Engineering a nanobody against a DUF3127 domain-containing protein

The target was a DUF3127 domain-containing protein from a Flavobacteriales bacterium, possibly a single domain of it, with the sequence: MEISGKITKIFDLKAFDSGFQLREFVVTTNEQYPQPLSMRFVNERCNILESFSEGDDVTAYCDIRGREYNGRYFVNLQAWKMEKLSQEQPTDDLLADEIPPQSNDVLLEESQEEDDLPF

The starting binder was a nanobody with the sequence: QVQLVESGGGLVQAGGSLRLSCAVSGRDSNPPISGWFRQAPGKEREFVATIYELYDASLYADSVKGRFTISRDTAKNMVFLQMNSLKIEDTALYYCAVSSSYSVAEIEREGHYDYWGQGTQVTVSS

Co-folded model of the target and the binder:
């Protein structure tokens, strides 16, 4: 899952006695009604946040994690990658390559499934 | 409503040990975060230890790390603080606290905790 927005808060690292580490942060989406979404990096990935600051525009790559505890269900967004959004000009050659395929044949090839299974 | 009652405080000589207990009762007697705070005379209440049940993980203030152990008995709805190698500076009123939050971002701050006990006094003499 990809979530884009502005980092509005970075919290301190929490280093638990077991050696488990996590660092929480908030990405606020750029919508009509902005959504402040709490996210976390865990363990060695906590170091990723050292390259970022509050106010940065980013894309966070997260897994949606669920946990049951004592009949209650919790959801968290566990980030595994994050990238700064750059202020790129539309005249880059990249934009020319990003013109969407205008042929449905390309879309049909994208529906090709790789049935690599954990049977 | 959740109610917390601490016990096990008392007078102990420096280098000694003491075990605090906290009985948790009420509607949500098994919250995911349980912790201990303390307040010495003339000081603000400070973080001591917390246990985060969702990750089976504990966090300690630097001043007590290696000497104190937080634990929980979920079947009895009890939280414990085993205090070893006690020092004069450990003299304080000790509070049990709990939180229903899944976030740990501010777990060291008293505002993170929803319910509090009345405290039990620990006095360490030389």
């Amino acid at each position: 899952m990809e979530i884009s927005g502005k980092i509005t808060k970075i919290f301190d690292l929490k280093a638990f006695d077991s050696g488990f580490q996590l660092r929480e942060f908030v990405v606020t989406t750029n919508e009509q009604y902005p959504q402040p979404l709490s996210m976390r990096f865990v363990n060695e990935r906590c170091n990723i946040l050292e390259s970022f600051s509050e106010g940065d525009d980013v894309t966070a790559y997260c897994d949606i994690r669920g946990r049951e505890y004592n009949g209650r269900y919790f959801v968290n967004l566990q980030a595994w990658k994050m990238e700064k959004l750059s202020q790129e000009q539309p005249t880059d050659d990249l934009l020319a390559d990003e013109i969407p395929p205008q042929s449905n044949d390309v879309l049909l090839e994208e529906s090709q499934e790789e049935d690599d299974l954990p049977f | 409503q959740v109610q917390l009652v601490e016990s096990g405080g008392g007078l102990v000589q420096a280098g000694g040990s003491l075990r605090l207990s906290c009985a948790v009762s009420g509607r949500d007697s098994n919250p995911p975060i349980s912790g201990w705070f303390r307040q010495a005379p003339g000081k603000e209440r400070e973080f001591v230890a917390t246990i985060y049940e969702l990750y089976d993980a504990s966090l300690y203030a630097d001043s007590v790390k290696g000497r104190f152990t937080i634990s929980r008995d979920t079947a009895k709805n009890m939280v414990f603080l085993q205090m070893n190698s006690l020092k004069i500076e450990d003299t304080a009123l000790y509070y049990c606290a709990v939180s229903s939050s899944y976030s740990v971002a501010e777990i060291e701050r008293e505002g993170h905790y929803d319910y509090w006990g009345q405290g039990t006094q620990v006095t360490v003499s030389s």

The site lay mostly on the target's strands. The binder's CDR1 loop met target Tyr69, Asn70 and Arg72, while CDR2 reached from target Phe16 and Asp17 across to Arg67, Tyr69 and Phe74. CDR3 touched target Arg72 and Phe74 and covered a patch formed by Phe11, Lys14, Phe16, Leu22 and Glu24. Residues are numbered sequentially along each chain, not by an antibody scheme.

In each round, replacements were made in the best design so far, called the template. All structures and outcomes were computed predictions, and none was measured.

Round 1 combined A57P/Y102F, and the predicted effect was negative. In the template, binder Ala57 rested on target Phe16 and binder Tyr102 on target Phe74. The variant could not be placed reliably on the target, so its contacts offered no explanation, and neither replacement could be singled out.

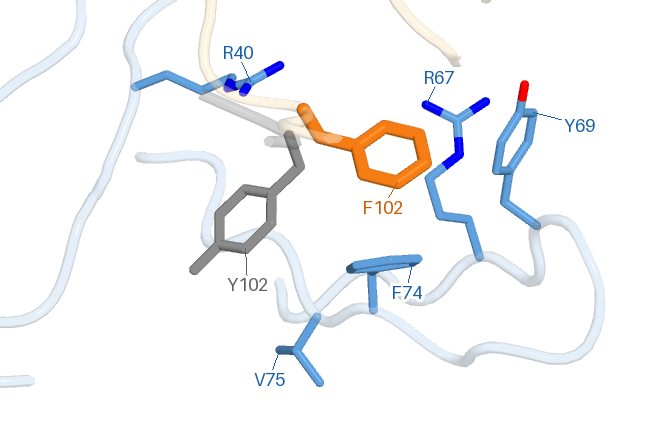
Y102F is shown near target Arg67, Tyr69 and Phe74, with the old side chain in gray, the new one in orange and target residues in blue. Throughout, dashed lines are the polar contacts of just the one model drawn; some don't hold up in repeat predictions, and the text doesn't count them.

With E53D/S100R in round 2, the modelled interface deteriorated. Binder Glu53 had leaned on target Tyr69, which the shorter aspartate hardly reached. Binder Ser100 had hydrogen-bonded to target Arg72, whereas arginine only grazed Arg72 and Phe74. Bringing two positive charges together may have been unfavorable, although either replacement could have caused the loss.

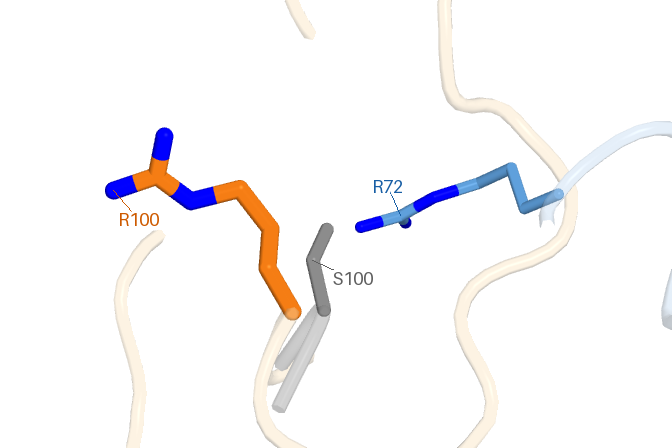
S100R is shown beside target Arg72.

Round 3 introduced Y55F/L59Q, and predicted binding was weaker. Binder Tyr55 had packed against target Phe20 and hydrogen-bonded to target Arg40. Phenylalanine, lacking the hydroxyl, made only a glancing contact with Arg40. Meanwhile, the polar glutamine failed to reproduce the packing of binder Leu59 on target Phe16, so two parts of CDR2 loosened together.

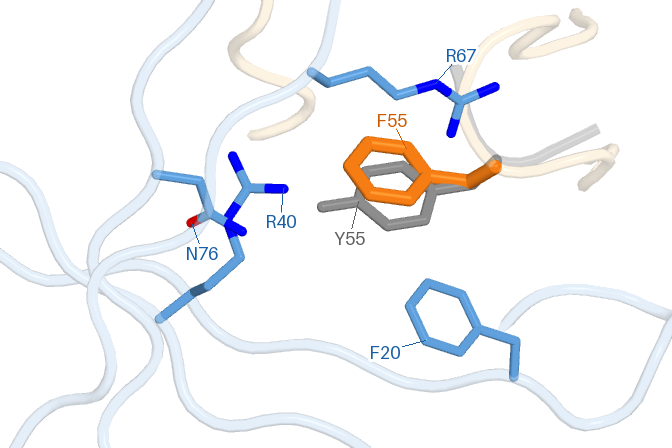
Y55F is shown with target Phe20, Arg40, Arg67 and Asn76.

The single replacement P31Q in round 4 left the modelled interface about as good as before. Binder Pro31 in CDR1 had only skimmed target Tyr69, while glutamine formed a hydrogen bond to target Arg72. However, the salt bridge from binder Asp28 to that same arginine disappeared, suggesting that one polar contact had been traded for another. The template was retained.

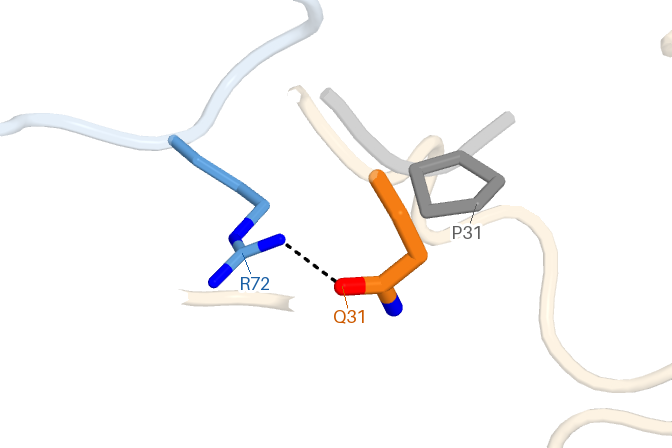
P31Q is shown beside target Arg72.

Round 5 tested S58Y/S100E, and the predicted effect was neutral. Binder Tyr58 preserved the serine's backbone hydrogen bond with target Asp17, added backbone bonding with Ser18 and packed against both. Binder Glu100 exchanged a hydrogen bond to target Arg72 for a salt bridge and touched target Tyr69. The pose shifted, though, and binder Asp28 and Leu54 lost their bonds to target Arg72 and Arg67, respectively. Gains and losses apparently balanced, and the pair was not kept.

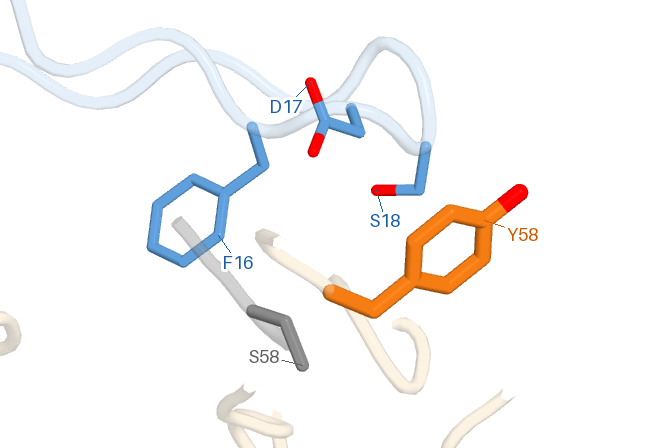
S58Y is shown with target Phe16, Asp17 and Ser18.

In round 6, P31Q/Y55T produced a predicted loss. Binder Thr55 touched target Phe119 in place of the tyrosine's partners, Phe20 and Arg40, and binder Gln31 now scarcely reached target Arg72. Because P31Q alone had been neutral, the likelier cause was the exchange of a large aromatic side chain for a small one at position 55.

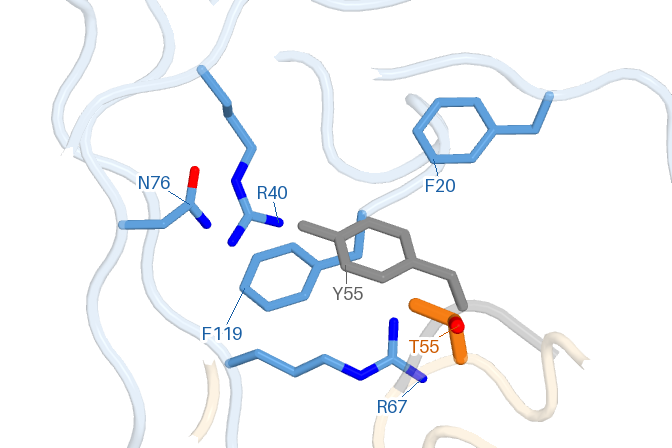
Y55T is shown with target Phe20, Arg40, Arg67 and Phe119.

Round 7 paired Y55N/L59F, a combination expected to hurt. It removed the ring that had met target Phe20 and put a bulkier residue where binder Leu59 had met target Phe16. No dependable pose emerged, leaving the structural cause uncertain.

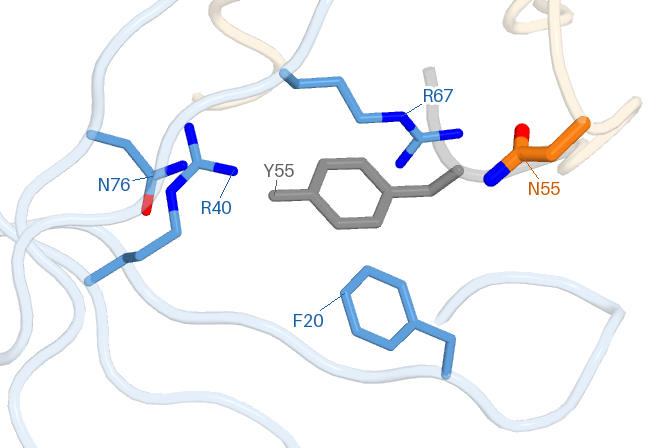
Y55N is shown near target Phe20, Arg40 and Arg67, with the variant laid onto the template's pose.

Y55W/L59K, in round 8, also weakened predicted binding. Tryptophan is aromatic but larger than tyrosine, and lysine put a charge at a binder position that had packed on target Phe16. Either might have been a poor fit, but the variant's placement was too uncertain to tell.

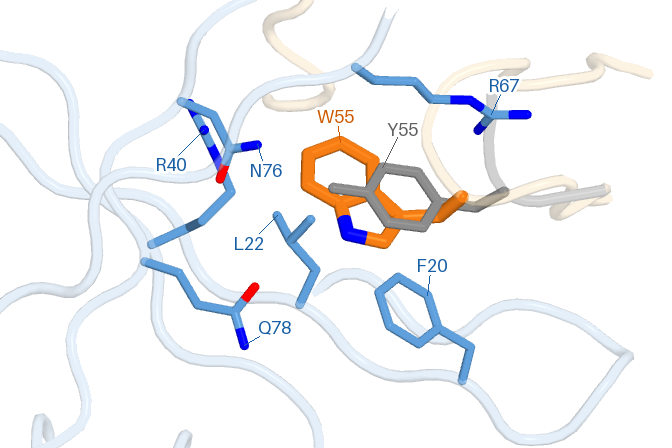
Y55W is shown among target Phe20, Leu22, Arg40, Arg67 and Asn76.

Round 9 made the CDR3 replacement V104T, and the modelled interface deteriorated. Binder Val104 had nestled against target Phe16 and Leu22 while its backbone hydrogen-bonded to target Glu24. Threonine has nearly the same shape, with a hydroxyl in place of one methyl group. It bonded to Glu24 but lost both hydrophobic contacts, which suggested that a polar bond alone could not make up for the packing.

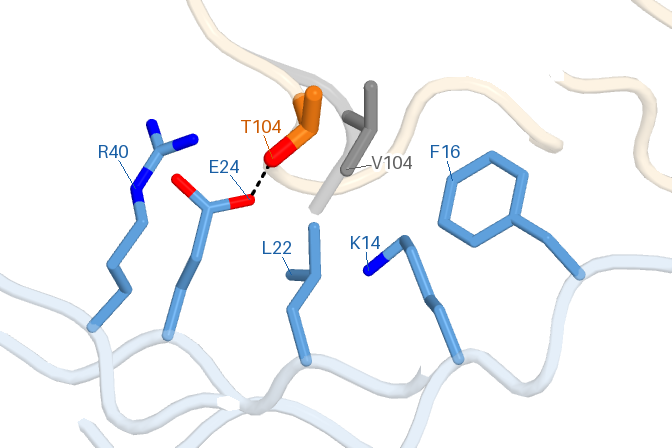
V104T is shown with target Phe16, Leu22 and Glu24.

Round 10 tried Y55F alone, with essentially no change in predicted binding. The ring stayed on target Phe20, and the hydrogen bond to target Arg40 was lost without evident cost. This pointed to L59Q, alone or through the combination, as the source of the loss in round 3. The starting design remained the template.

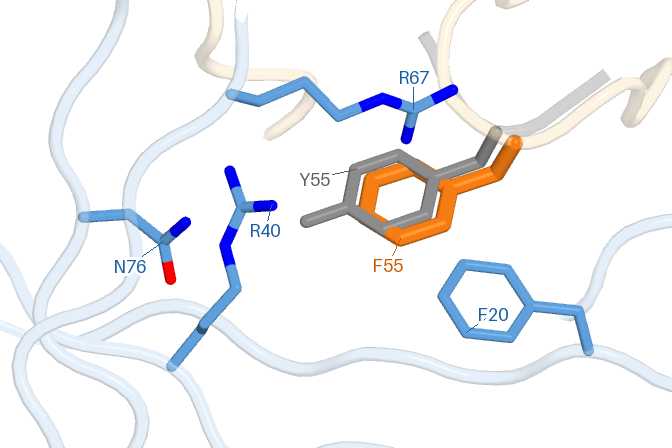
Y55F is shown near target Phe20, Arg40, Arg67 and Asn76.

The predicted effect of N30F/L54H in round 11 was negative. Binder Asn30 had lain against target Asn70, whereas phenylalanine merely brushed target Tyr69. Binder Leu54 had packed on target Tyr69 and Phe74 and made a backbone hydrogen bond to target Arg67, but histidine found no consistent partner. The pose also moved, separating binder Leu59 from target Phe16, and the loss could not be assigned to one replacement.

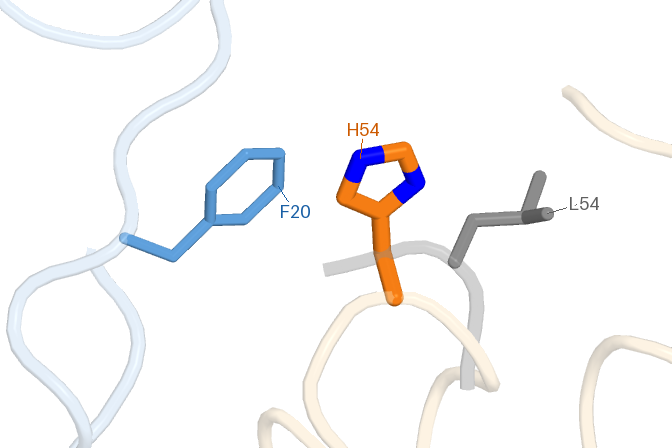
L54H is shown near target Phe20, with the old binder laid onto the new pose.

Round 12 brought D28R/V104I and a large predicted loss. The first replacement reversed the charge of a binder residue paired with target Arg72, and the second added bulk next to target Phe16 and Leu22. Repulsion and crowding were both plausible, but without a trustworthy pose neither could be confirmed.

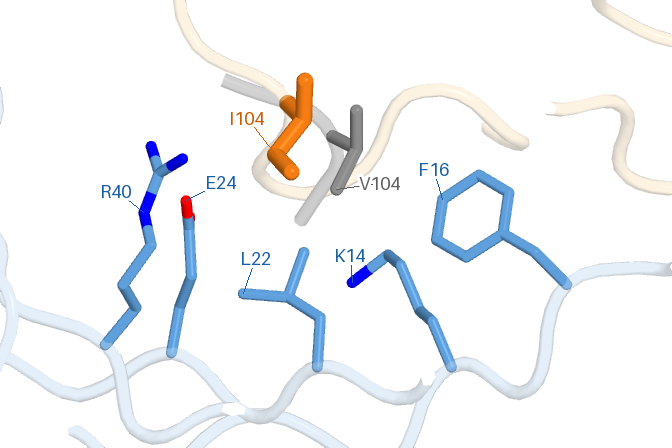
V104I is shown with target Phe16, Leu22 and Glu24.

With E53S/Y102F in round 13, the modelled interface improved. Binder Ser53 kept the glutamate's contact with target Tyr69. Where binder Tyr102 had packed only on target Phe74, phenylalanine also engaged target Tyr69, Arg72 and Pro118, perhaps because a ring without a hydroxyl settled more easily among them. Binder Asn30 gained a backbone hydrogen bond to target Tyr69, and the salt bridge from binder Asp28 was lost. Since Y102F had also been part of an unfavorable pair in round 1, the credit belonged to the combination. This variant became the template.

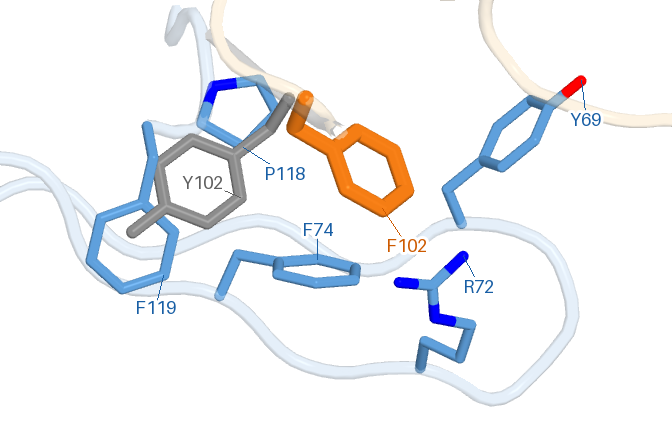
Y102F is shown with target Tyr69, Arg72, Phe74 and Pro118, with the old binder laid onto the new pose.

Round 14 added L54R, and predicted binding was much weaker. In the new template, binder Leu54 packed on target Arg67 and Tyr69 and made a backbone hydrogen bond to Arg67. Arginine instead contacted Asp115 and Phe119 in the target's acidic tail, while binder Asn30 and Ser53 lost contacts around target Tyr69 and Asn70. A long, positive side chain was probably ill suited to a place beside target Arg67.

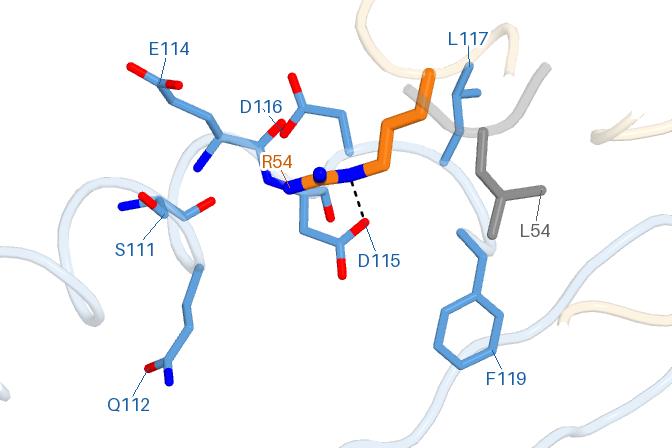
L54R is shown with target Glu114, Asp115, Asp116 and Phe119.

Round 15 added L54P, and predicted binding was stronger. Proline preserved both the backbone hydrogen bond to target Arg67 and the packing on target Tyr69, and neighboring binder Tyr55 gained a contact with target Phe119. The contacts changed too little to explain the gain fully. Compact, nonpolar and conformationally restricted, proline may have held CDR2 in a suitable shape. It was carried forward into the template alongside E53S/Y102F.

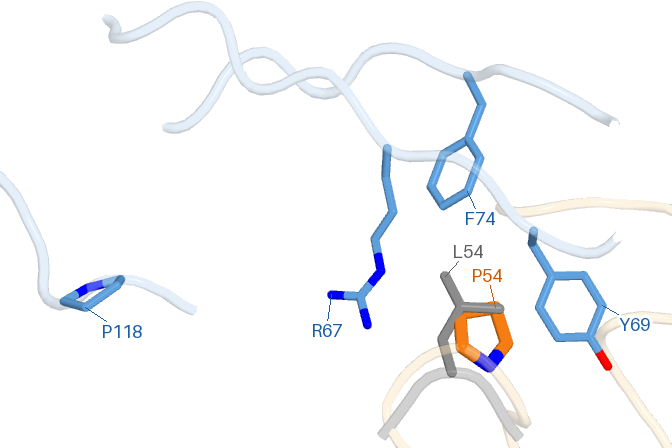
L54P is shown with target Arg67, Tyr69, Phe74 and Pro118.

The pair S58T/E106D in round 16 was expected to hurt. Binder Thr58 kept the serine's backbone hydrogen bond with target Asp17. Binder Glu106 had rested on target Phe11, but aspartate, one methylene shorter, made only marginal contact with Phe11 and Lys14. Lost reach was a reasonable explanation, although the two replacements were not tested separately.

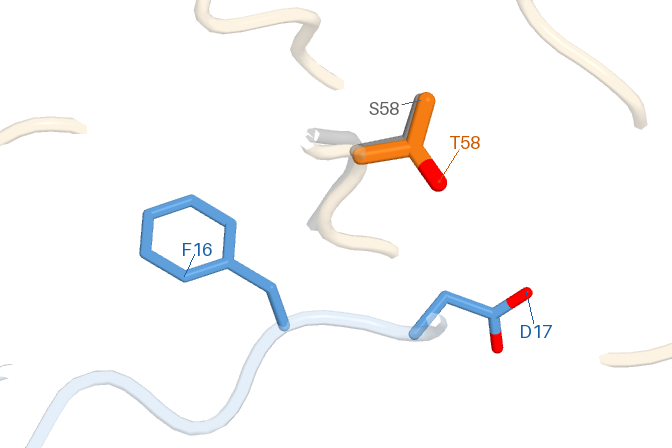
S58T is shown beside target Phe16 and Asp17.

In round 17, V104H left predicted binding about the same. Histidine gave up the valine's contact with target Phe16, but packed on target Leu22 and Glu24 and hydrogen-bonded to Glu24 and Arg40, while binder Ile107 picked up Phe16. Unlike threonine, it thus supplied polar bonds with both hydrophobic residues still covered, which may be why it was tolerated. The template kept its valine.

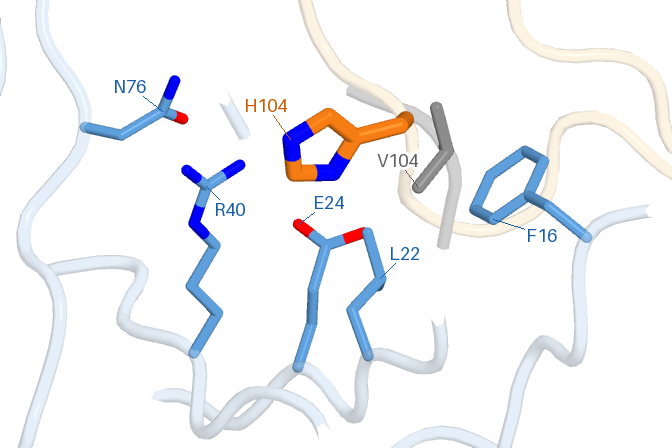
V104H is shown with target Phe16, Leu22, Glu24 and Arg40.

The best design overall carried E53S/L54P/Y102F. It represented a large predicted gain over the start, and its interface was modelled with moderate confidence. Its sequence was: QVQLVESGGGLVQAGGSLRLSCAVSGRDSNPPISGWFRQAPGKEREFVATIYSPYDASLYADSVKGRFTISRDTAKNMVFLQMNSLKIEDTALYYCAVSSSFSVAEIEREGHYDYWGQGTQVTVSS

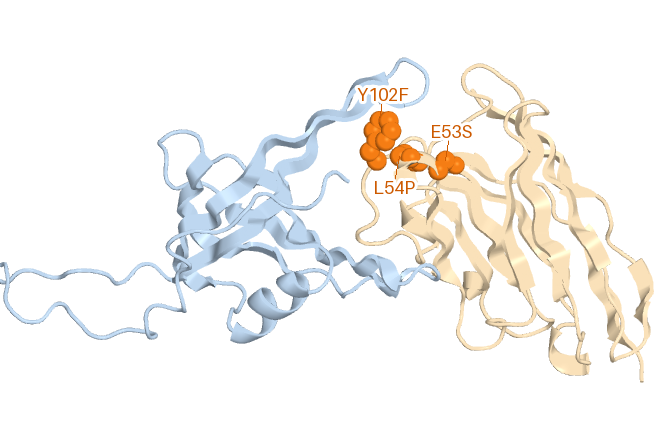
The final complex is shown with the target in pale blue, the binder in pale orange and the side chains changed by E53S/L54P/Y102F as orange spheres.

Taken together, the predictions favored a binder that fitted closely around target Arg67, Tyr69, Arg72 and Phe74, using serine at binder position 53 together with phenylalanine at 102, and proline at 54. They also favored a tyrosine or phenylalanine ring at binder position 55 and leucine at 59 against target Phe16. In CDR3, binder Ser103 to Ala105 supplied hydrogen bonds to target Glu24, and position 104 accepted valine or histidine, both of which packed on target Leu22. Binder Glu106 and Glu108 completed that patch at target Phe11 and Lys14, respectively.

The clearest things to avoid in the binder were arginine at 54 and threonine at 104. With less certainty, because they came in pairs, the predictions also disfavored small polar residues at 55, polar or charged residues at 59, and arginine at 28 or 100, facing target Arg72. Extra hydrogen bonds or salt bridges brought no predicted gain when they merely displaced existing contacts.